Scientist: The target is a 2Fe-2S ferredoxin-type domain-containing protein from Pseudomonadota.

Target sequence: MPTVKILPSGKTVEAATGSRLLDAILAAGEQIVSKCGGEAQCGQCHVYVQEGKKSLSKTTRAENEKLDTLVGIGSKSRLSCQAFLGAENVTVELLGFDSGF

Starting minibinder sequence: SVVMNVRRFFLMFRRVVARGEERDVNKFFRNFRLYILRKIERLRRSGRSRRAIRILEYYLRELIRVYDRFMAAVNQ

In silico complex, binder last:
């Protein structure tokens, strides 16, 4: 099972391949908000994937369009509600703020 | 609050600049500059928060200064 390491807290959690990244983060006990219920509309679940990004599921058009509008968008950005774990470990960094408009 | 969000974004922008990835810096700058400008406009229309507007204007100037220095280094 891949391990999800969460920064800045340093917490880790193991989650099955195919698990949603947001759910793994919540299972680790982190406070991350998704007010759109995982529909890629609010940007509250925006994280940086510092390691293992290529193992995550591919982005959709909807995710890419939403990401492009967020403060802090970069090459490491994902919406954790839209990203699903592959076989490799990942390291995610929580932003600690609402990066949307 | 808007000021606290801008402060947090600015600290993150400094970290992104330190990493040196130009595409990430450009995207962050674009969206962050628009965010600050929109919030200033919204506060001005309310007729309140002159102190908050001045703080946001300070951050906008600092954002542009940091970006310009980064781009000068990249363009050498």
């Amino acid at each position: 099972m891949p391990t999800v390491k969460i920064l800045p807290s340093g917490k880790t959690v193991e989650a099955a391949t195919g698990s949603r990244l947001l759910d793994a983060i919540l299972a680790a006990g982190e406070q991350i908000v998704s007010k759109c219920g995982g529909e890629a509309q609010c940007g509250q679940c925006h994280v940086y994937v510092q390691e293992g990004k290529k193992s995550l599921s591919k982005t959709t058009r909807a995710e890419n369009e939403k990401l492009d509008t967020l403060v802090g968008i970069g090459s490491k950005s994902r919406l954790s509600c839209q990203a699903f774990l592959g076989a490799e470990n990942v390291t995610v960094e929580l932003l600690g703020f609402d990066s949307g408009f | 609050s808007v000021v606290m969000n801008v402060r947090r974004f600015f600290l993150m922008f400094r970290r992104v600049v330190a990493r040196g990835e130009e595409r990430d810096v450009n995207k962050f700058f674009r969206n962050f500059r628009l965010y600050i400008l929109r919030k200033i406009e919204r506060l001005r229309r309310s007729g309140r928060s002159r102190r908050a507007i001045r703080i946001l204007e300070y951050y906008l100037r600092e954002l542009i200064r940091v970006y310009d220095r980064f781009m000068a280094a990249v363009n050498q």

Colleague: All structures and outcomes here come from computational prediction, not laboratory measurement.

Scientist: What does R8K+V16L do in the binder's first helix?

Colleague: Predicted binding is about the same, so the starting design remains the current lead. Lysine still lies against target F97 but lacks arginine's hydrogen bond to the target's G96 backbone. Binder V16 only grazes target Y48, and leucine finds no lasting partner. Gains and losses elsewhere may offset each other.

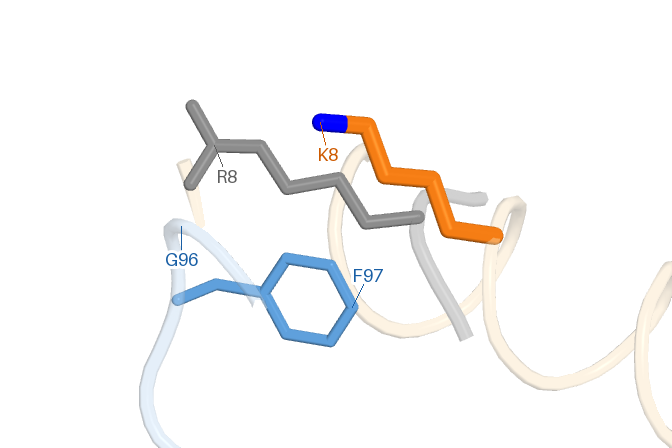
R8K beside target G96 and F97, with the old side chain gray, the new one orange and target residues blue. These views use one predicted model apiece and draw its polar contacts as dashes; the description keeps to bonds found in a majority of the models.

Scientist: And R8P alone?

Colleague: It comes out level in the prediction and is not kept. Proline also retains the contact with target F97 and gives up the bond to G96, suggesting that this bond contributes little.

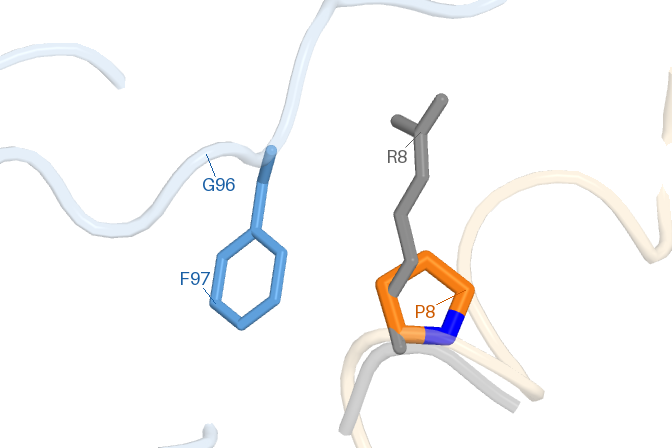
R8P with target G96 and F97.

Scientist: What about K27F+F28H, in the second helix?

Colleague: Predicted binding is weaker. In the current lead, binder K27 brushes target I73, while F28 rests on target V71 and G72. The variant cannot be placed reliably, so its contacts are unknown. A more polar histidine may suit that loop poorly, but either change could be responsible.

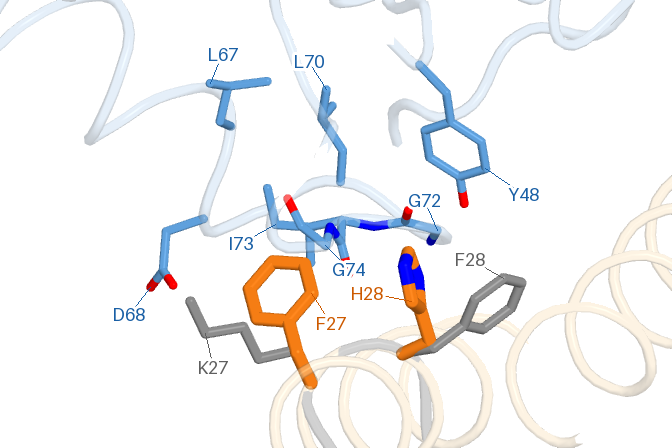
K27F+F28H overlaid on the earlier design's pose, near target residues including D68, G72 and I73.

Scientist: How does K27R+R38I fare?

Colleague: The modelled interface improves greatly, making this the current lead. R27 forms a salt bridge with target D68 and lies against I73. I38 meets target F101, where R38 had no stable partner, and binder L34 and Y35 join it around that ring. Charge pairing and a new hydrophobic cluster plausibly outweigh contacts lost with target G96 and Y48, though the trial does not separate the two changes.

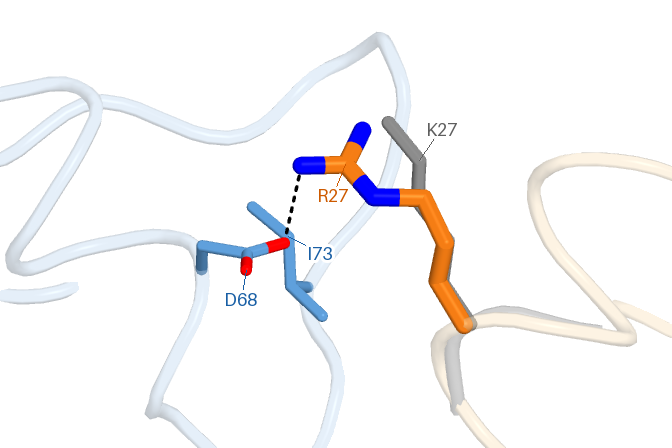
K27R with target D68 and I73.

Scientist: From there, what does R8W+F32I do?

Colleague: It falls far behind in the prediction. Binder R8 had touched target F97, and F32 had covered target V71; the variant has no dependable binding geometry. Tryptophan might crowd its site, or isoleucine might cover the valine poorly.

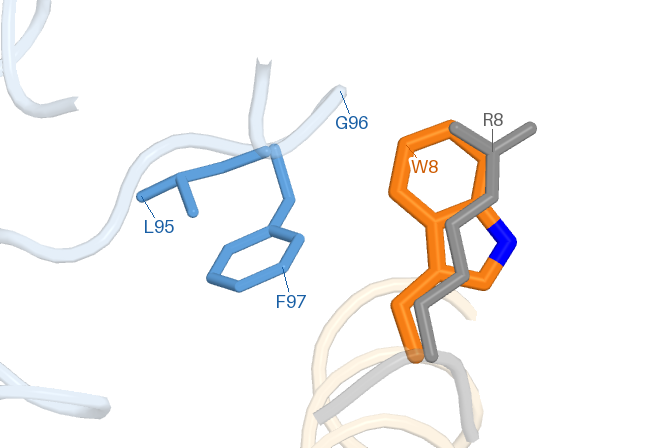
R8W with target L95, G96 and F97.

Scientist: And R19E+I38A?

Colleague: This is expected to be a stronger binder, and it becomes the current lead. Alanine still reaches target F101, so binder position 38 apparently needs little bulk. Position 19 only skims target K76 before and after. Glutamate may suit that lysine's positive charge better than arginine does, but the contacts do not explain the gain.

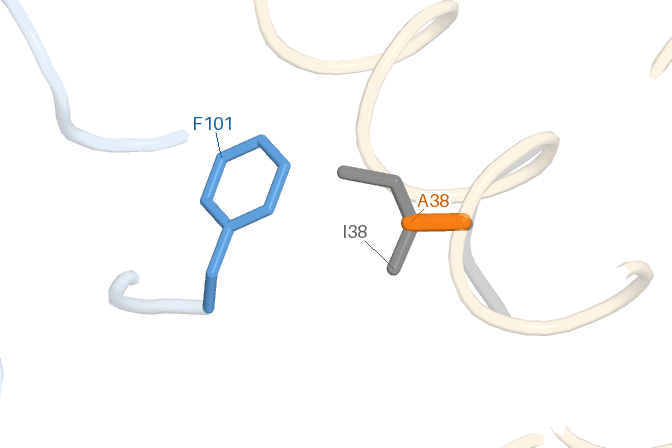
I38A with target F101.

Scientist: What happens with F28I by itself?

Colleague: Predicted binding is much weaker. With the ring that lay on target V71 and G72 replaced, the binder has no reliable placement. Isoleucine is hydrophobic too, so I infer that phenylalanine's size and flat shape matter here.

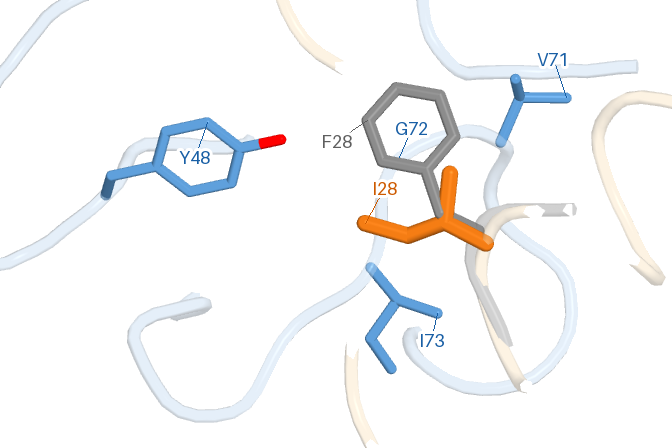
F28I with target Y48, V71, G72 and I73.

Scientist: How about V16I+R30E?

Colleague: The modelled interface deteriorates sharply. Binder position 16 stays at the fringe of target Y48. R30, however, had both a salt bridge to target D68 and a hydrogen bond to its backbone, and E30 holds no steady contact. Repulsion between the two acids is a plausible cause, although V16I could contribute.

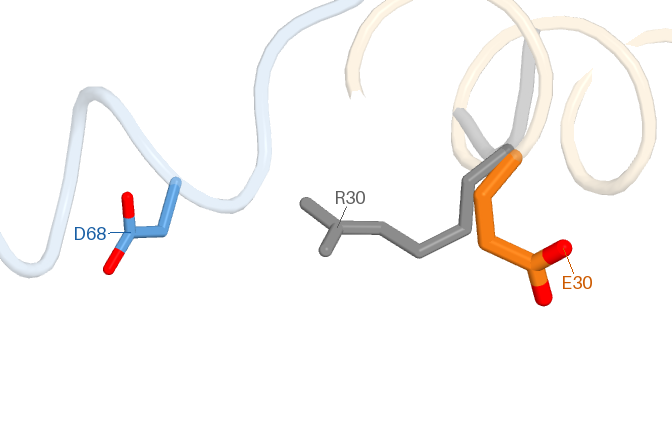
R30E with target D68.

Scientist: What does F9M do in the first helix?

Colleague: It comes out far ahead in the prediction and becomes the current lead. Methionine keeps the contacts with target V71 and F97 while dropping the one with S99. Around it, binder N5 gains a hydrogen bond to the target's D98 backbone, M12 reaches target F97, and N31 reaches target V71. A slimmer, flexible side chain may let these neighbours settle closer.

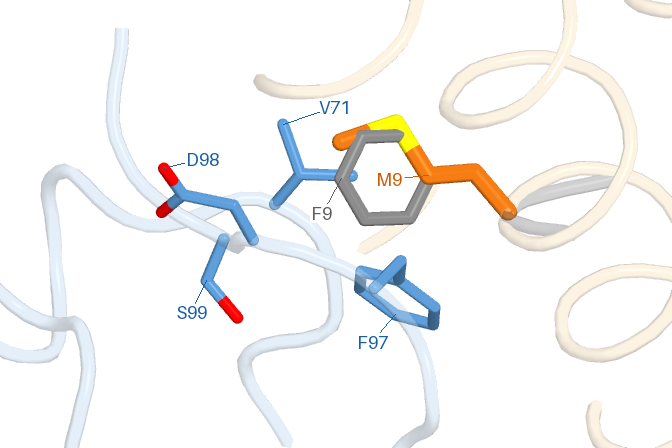
F9M with target V71, F97, D98 and S99.

Scientist: And F28I on this new background?

Colleague: It again underperforms heavily in silico. Isoleucine touches target G72 but misses V71, and binder D24 loses packing and a hydrogen bond with target S75. Binder M12 also trades target Y48 for G72. The ring seems to help seat its neighbours as well as itself.

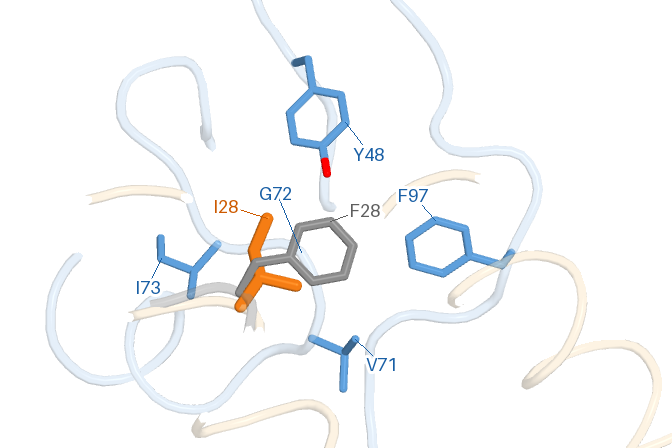
F28I with target Y48, V71, G72, I73 and F97.

Scientist: What comes of R27F+Y35E?

Colleague: The variant is expected to be a much weaker binder. F27 keeps the contact with target I73 but cannot form the salt bridge to D68. E35 still touches target V71 and F101, placing a charge against nonpolar groups, and binder K39 replaces L34 against F101. Either the missing charge pair or the cost of shielding glutamate from water could explain this.

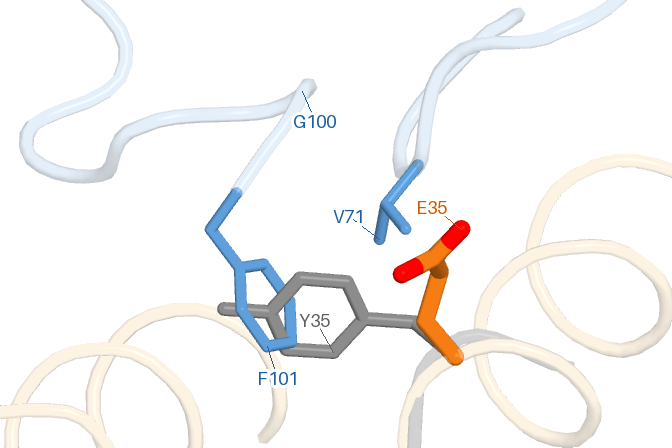
Y35E with target V71, G100 and F101.

Scientist: How does M9Q compare?

Colleague: Predicted binding is essentially unchanged, and methionine stays. Glutamine covers the same target residues, V71 and F97, and adds a hydrogen bond to the D98 backbone, while binder R8 and N31 lose some packing. Both side chains are flexible and unbranched, which suggests that shape matters more than polarity here.

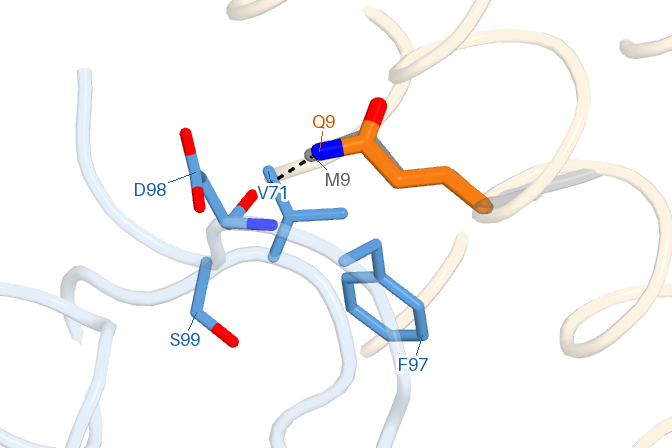
M9Q with target V71, F97, D98 and S99.

Scientist: What about F28G+N31Y?

Colleague: It lands far behind in the prediction, with no trustworthy pose. Glycine removes the ring that covered target V71 and G72. Tyrosine replaces a compact amide that hydrogen-bonded to the target backbone at D68 and L70, and may be too large for that spot. Either change could be costly.

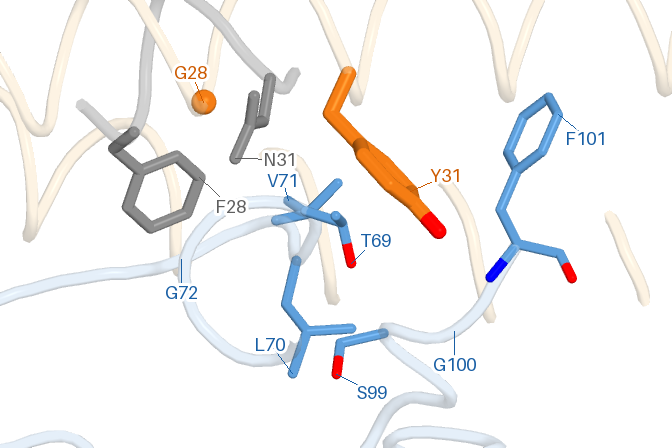
F28G+N31Y near target residues including T69, L70, V71 and G72.

Scientist: And the trial with D24P+L34F?

Colleague: The modelled interface deteriorates. Binder D24 had nestled against target G74 and S75, hydrogen-bonding to the serine and its backbone; proline merely grazes I73. Position 34 contacts target F101 with either side chain. The lost polar attachment is the likelier cause, though it is not isolated.

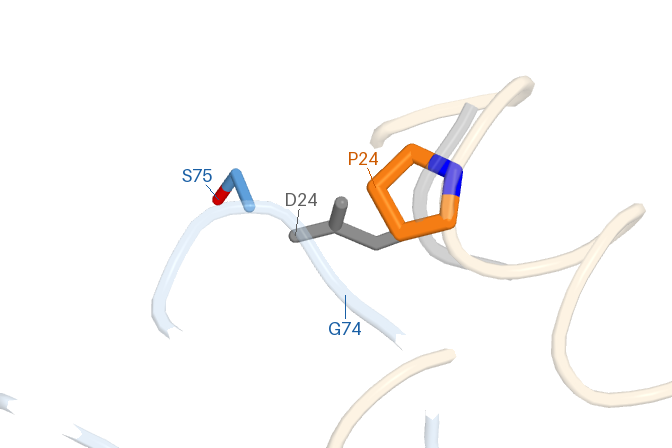
D24P with target G74 and S75.

Scientist: What does R30L do?

Colleague: It ties with the current lead in silico and is not carried forward. Leucine gives up both the salt bridge and the backbone hydrogen bond to target D68, so these appear dispensable. That suggests V16I+R30E suffered from the added negative charge, or from V16I, more than from losing arginine.

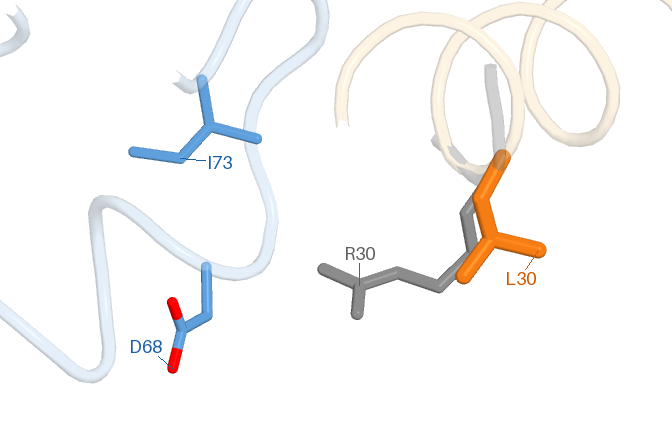
R30L with target D68 and I73.

Scientist: How does V16M+F28Q turn out?

Colleague: Predicted binding is far weaker. M16, like valine, hardly reaches target Y48. Q28 hydrogen-bonds to the target backbone at G72 and I73 but leaves V71, as does binder N31, and R27 loses its salt bridge to target D68. New hydrogen bonds apparently do not make up for the ring's packing.

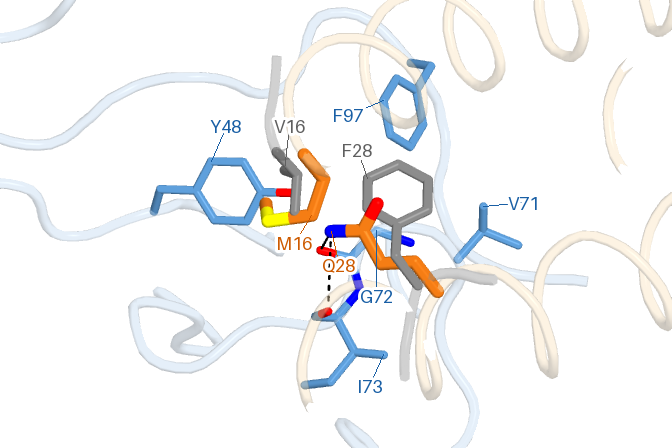
V16M+F28Q with target Y48, V71, G72, I73 and F97.

Scientist: And N5Y+D24A?

Colleague: It underperforms by a wide margin in silico. Binder N5 had touched target F97 and bonded to the D98 backbone; tyrosine instead meets F101, which binder L34 and Y35 no longer reach. A24 keeps target G74 but loses S75 and its hydrogen bonds. Separate parts of the interface are disturbed, so the blame cannot be assigned.

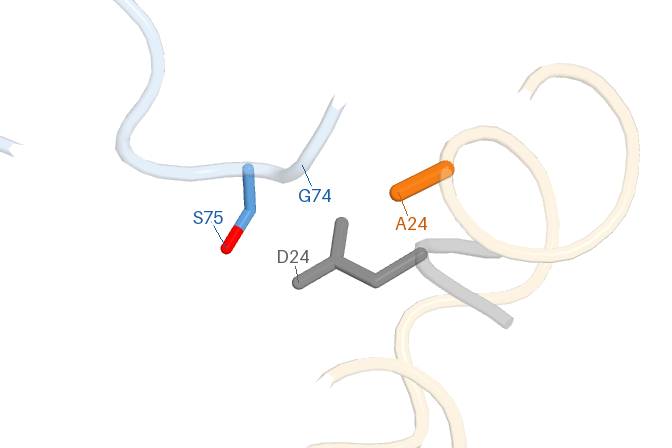
D24A with target G74 and S75.

Scientist: What about V25T+D68E, which changes the binder's own D68?

Colleague: The prediction shows no real difference, and the current lead stands. Neither position 25 in the second helix nor 68 in the third has a steady target contact before or after, which fits that outcome.

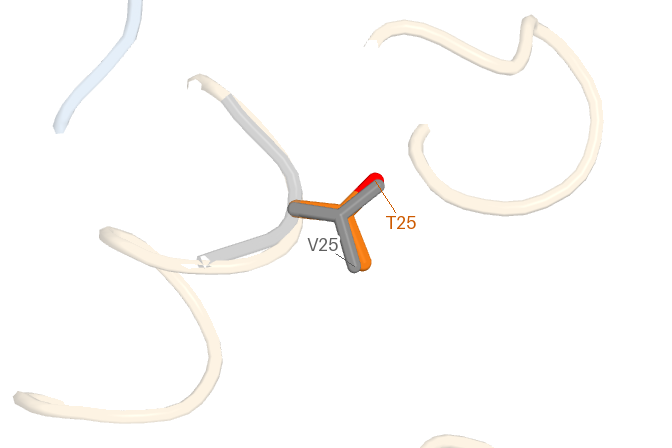
V25T, with no target residue close enough to be drawn.

Scientist: What does M12H+A38W give?

Colleague: It is expected to be a weaker binder. H12 retains target Y48 and F97 but loses methionine's contact with L95, while W38 touches target F101 as alanine did. Binder R8 and D24 also lose some packing. Histidine may fit the nonpolar patch less well, or tryptophan's bulk may shift the binder.

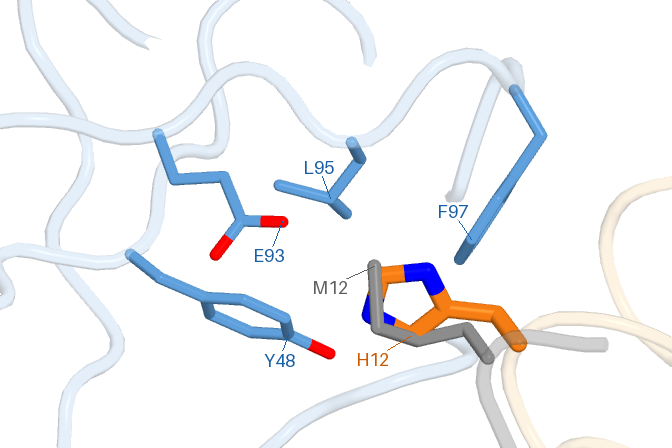
M12H with target Y48, E93, L95 and F97.

Scientist: Which design is best overall?

Colleague: The one carrying F9M+R19E+K27R+R38A relative to the start. Its predicted binding is far stronger than the starting design's, and its interface is modelled with confidence.

Final sequence: SVVMNVRRMFLMFRRVVAEGEERDVNRFFRNFRLYILAKIERLRRSGRSRRAIRILEYYLRELIRVYDRFMAAVNQ

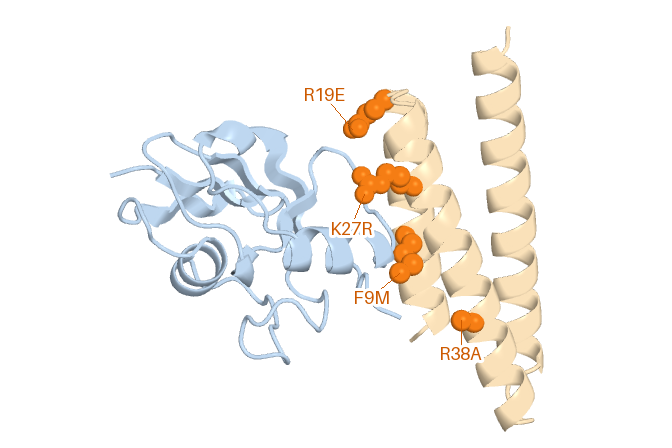
The final complex, with the target pale blue, the binder pale orange and side chains that differ from the start as orange spheres.

Scientist: So what does this target want from a binder?

Colleague: The predictions favor nonpolar cover for target V71, F97 and F101, bordered by polar contacts. The clearest preferences in the binder are phenylalanine at 28, against target V71 and G72, and a flexible methionine or glutamine at 9, against V71 and F97.

Evidence from paired changes is less direct. It supports keeping binder M12 on target Y48, L95 and F97, binder F32 and Y35 on target V71, and binder L34, Y35 and a small A38 around target F101. It also favors arginine at 27 to pair with target D68, aspartate at 24 to bond with target S75, and asparagines at 5 and 31 to bond with the target's backbone. Binder position 8 tolerates lysine or proline, and 30 tolerates leucine.

Above all, the predictions argue against replacing the ring at binder position 28. More tentatively, they disfavor acids at 30 or 35, large aromatics at 5, 8, 31 or 38, and removing the hydrogen bonds at 24.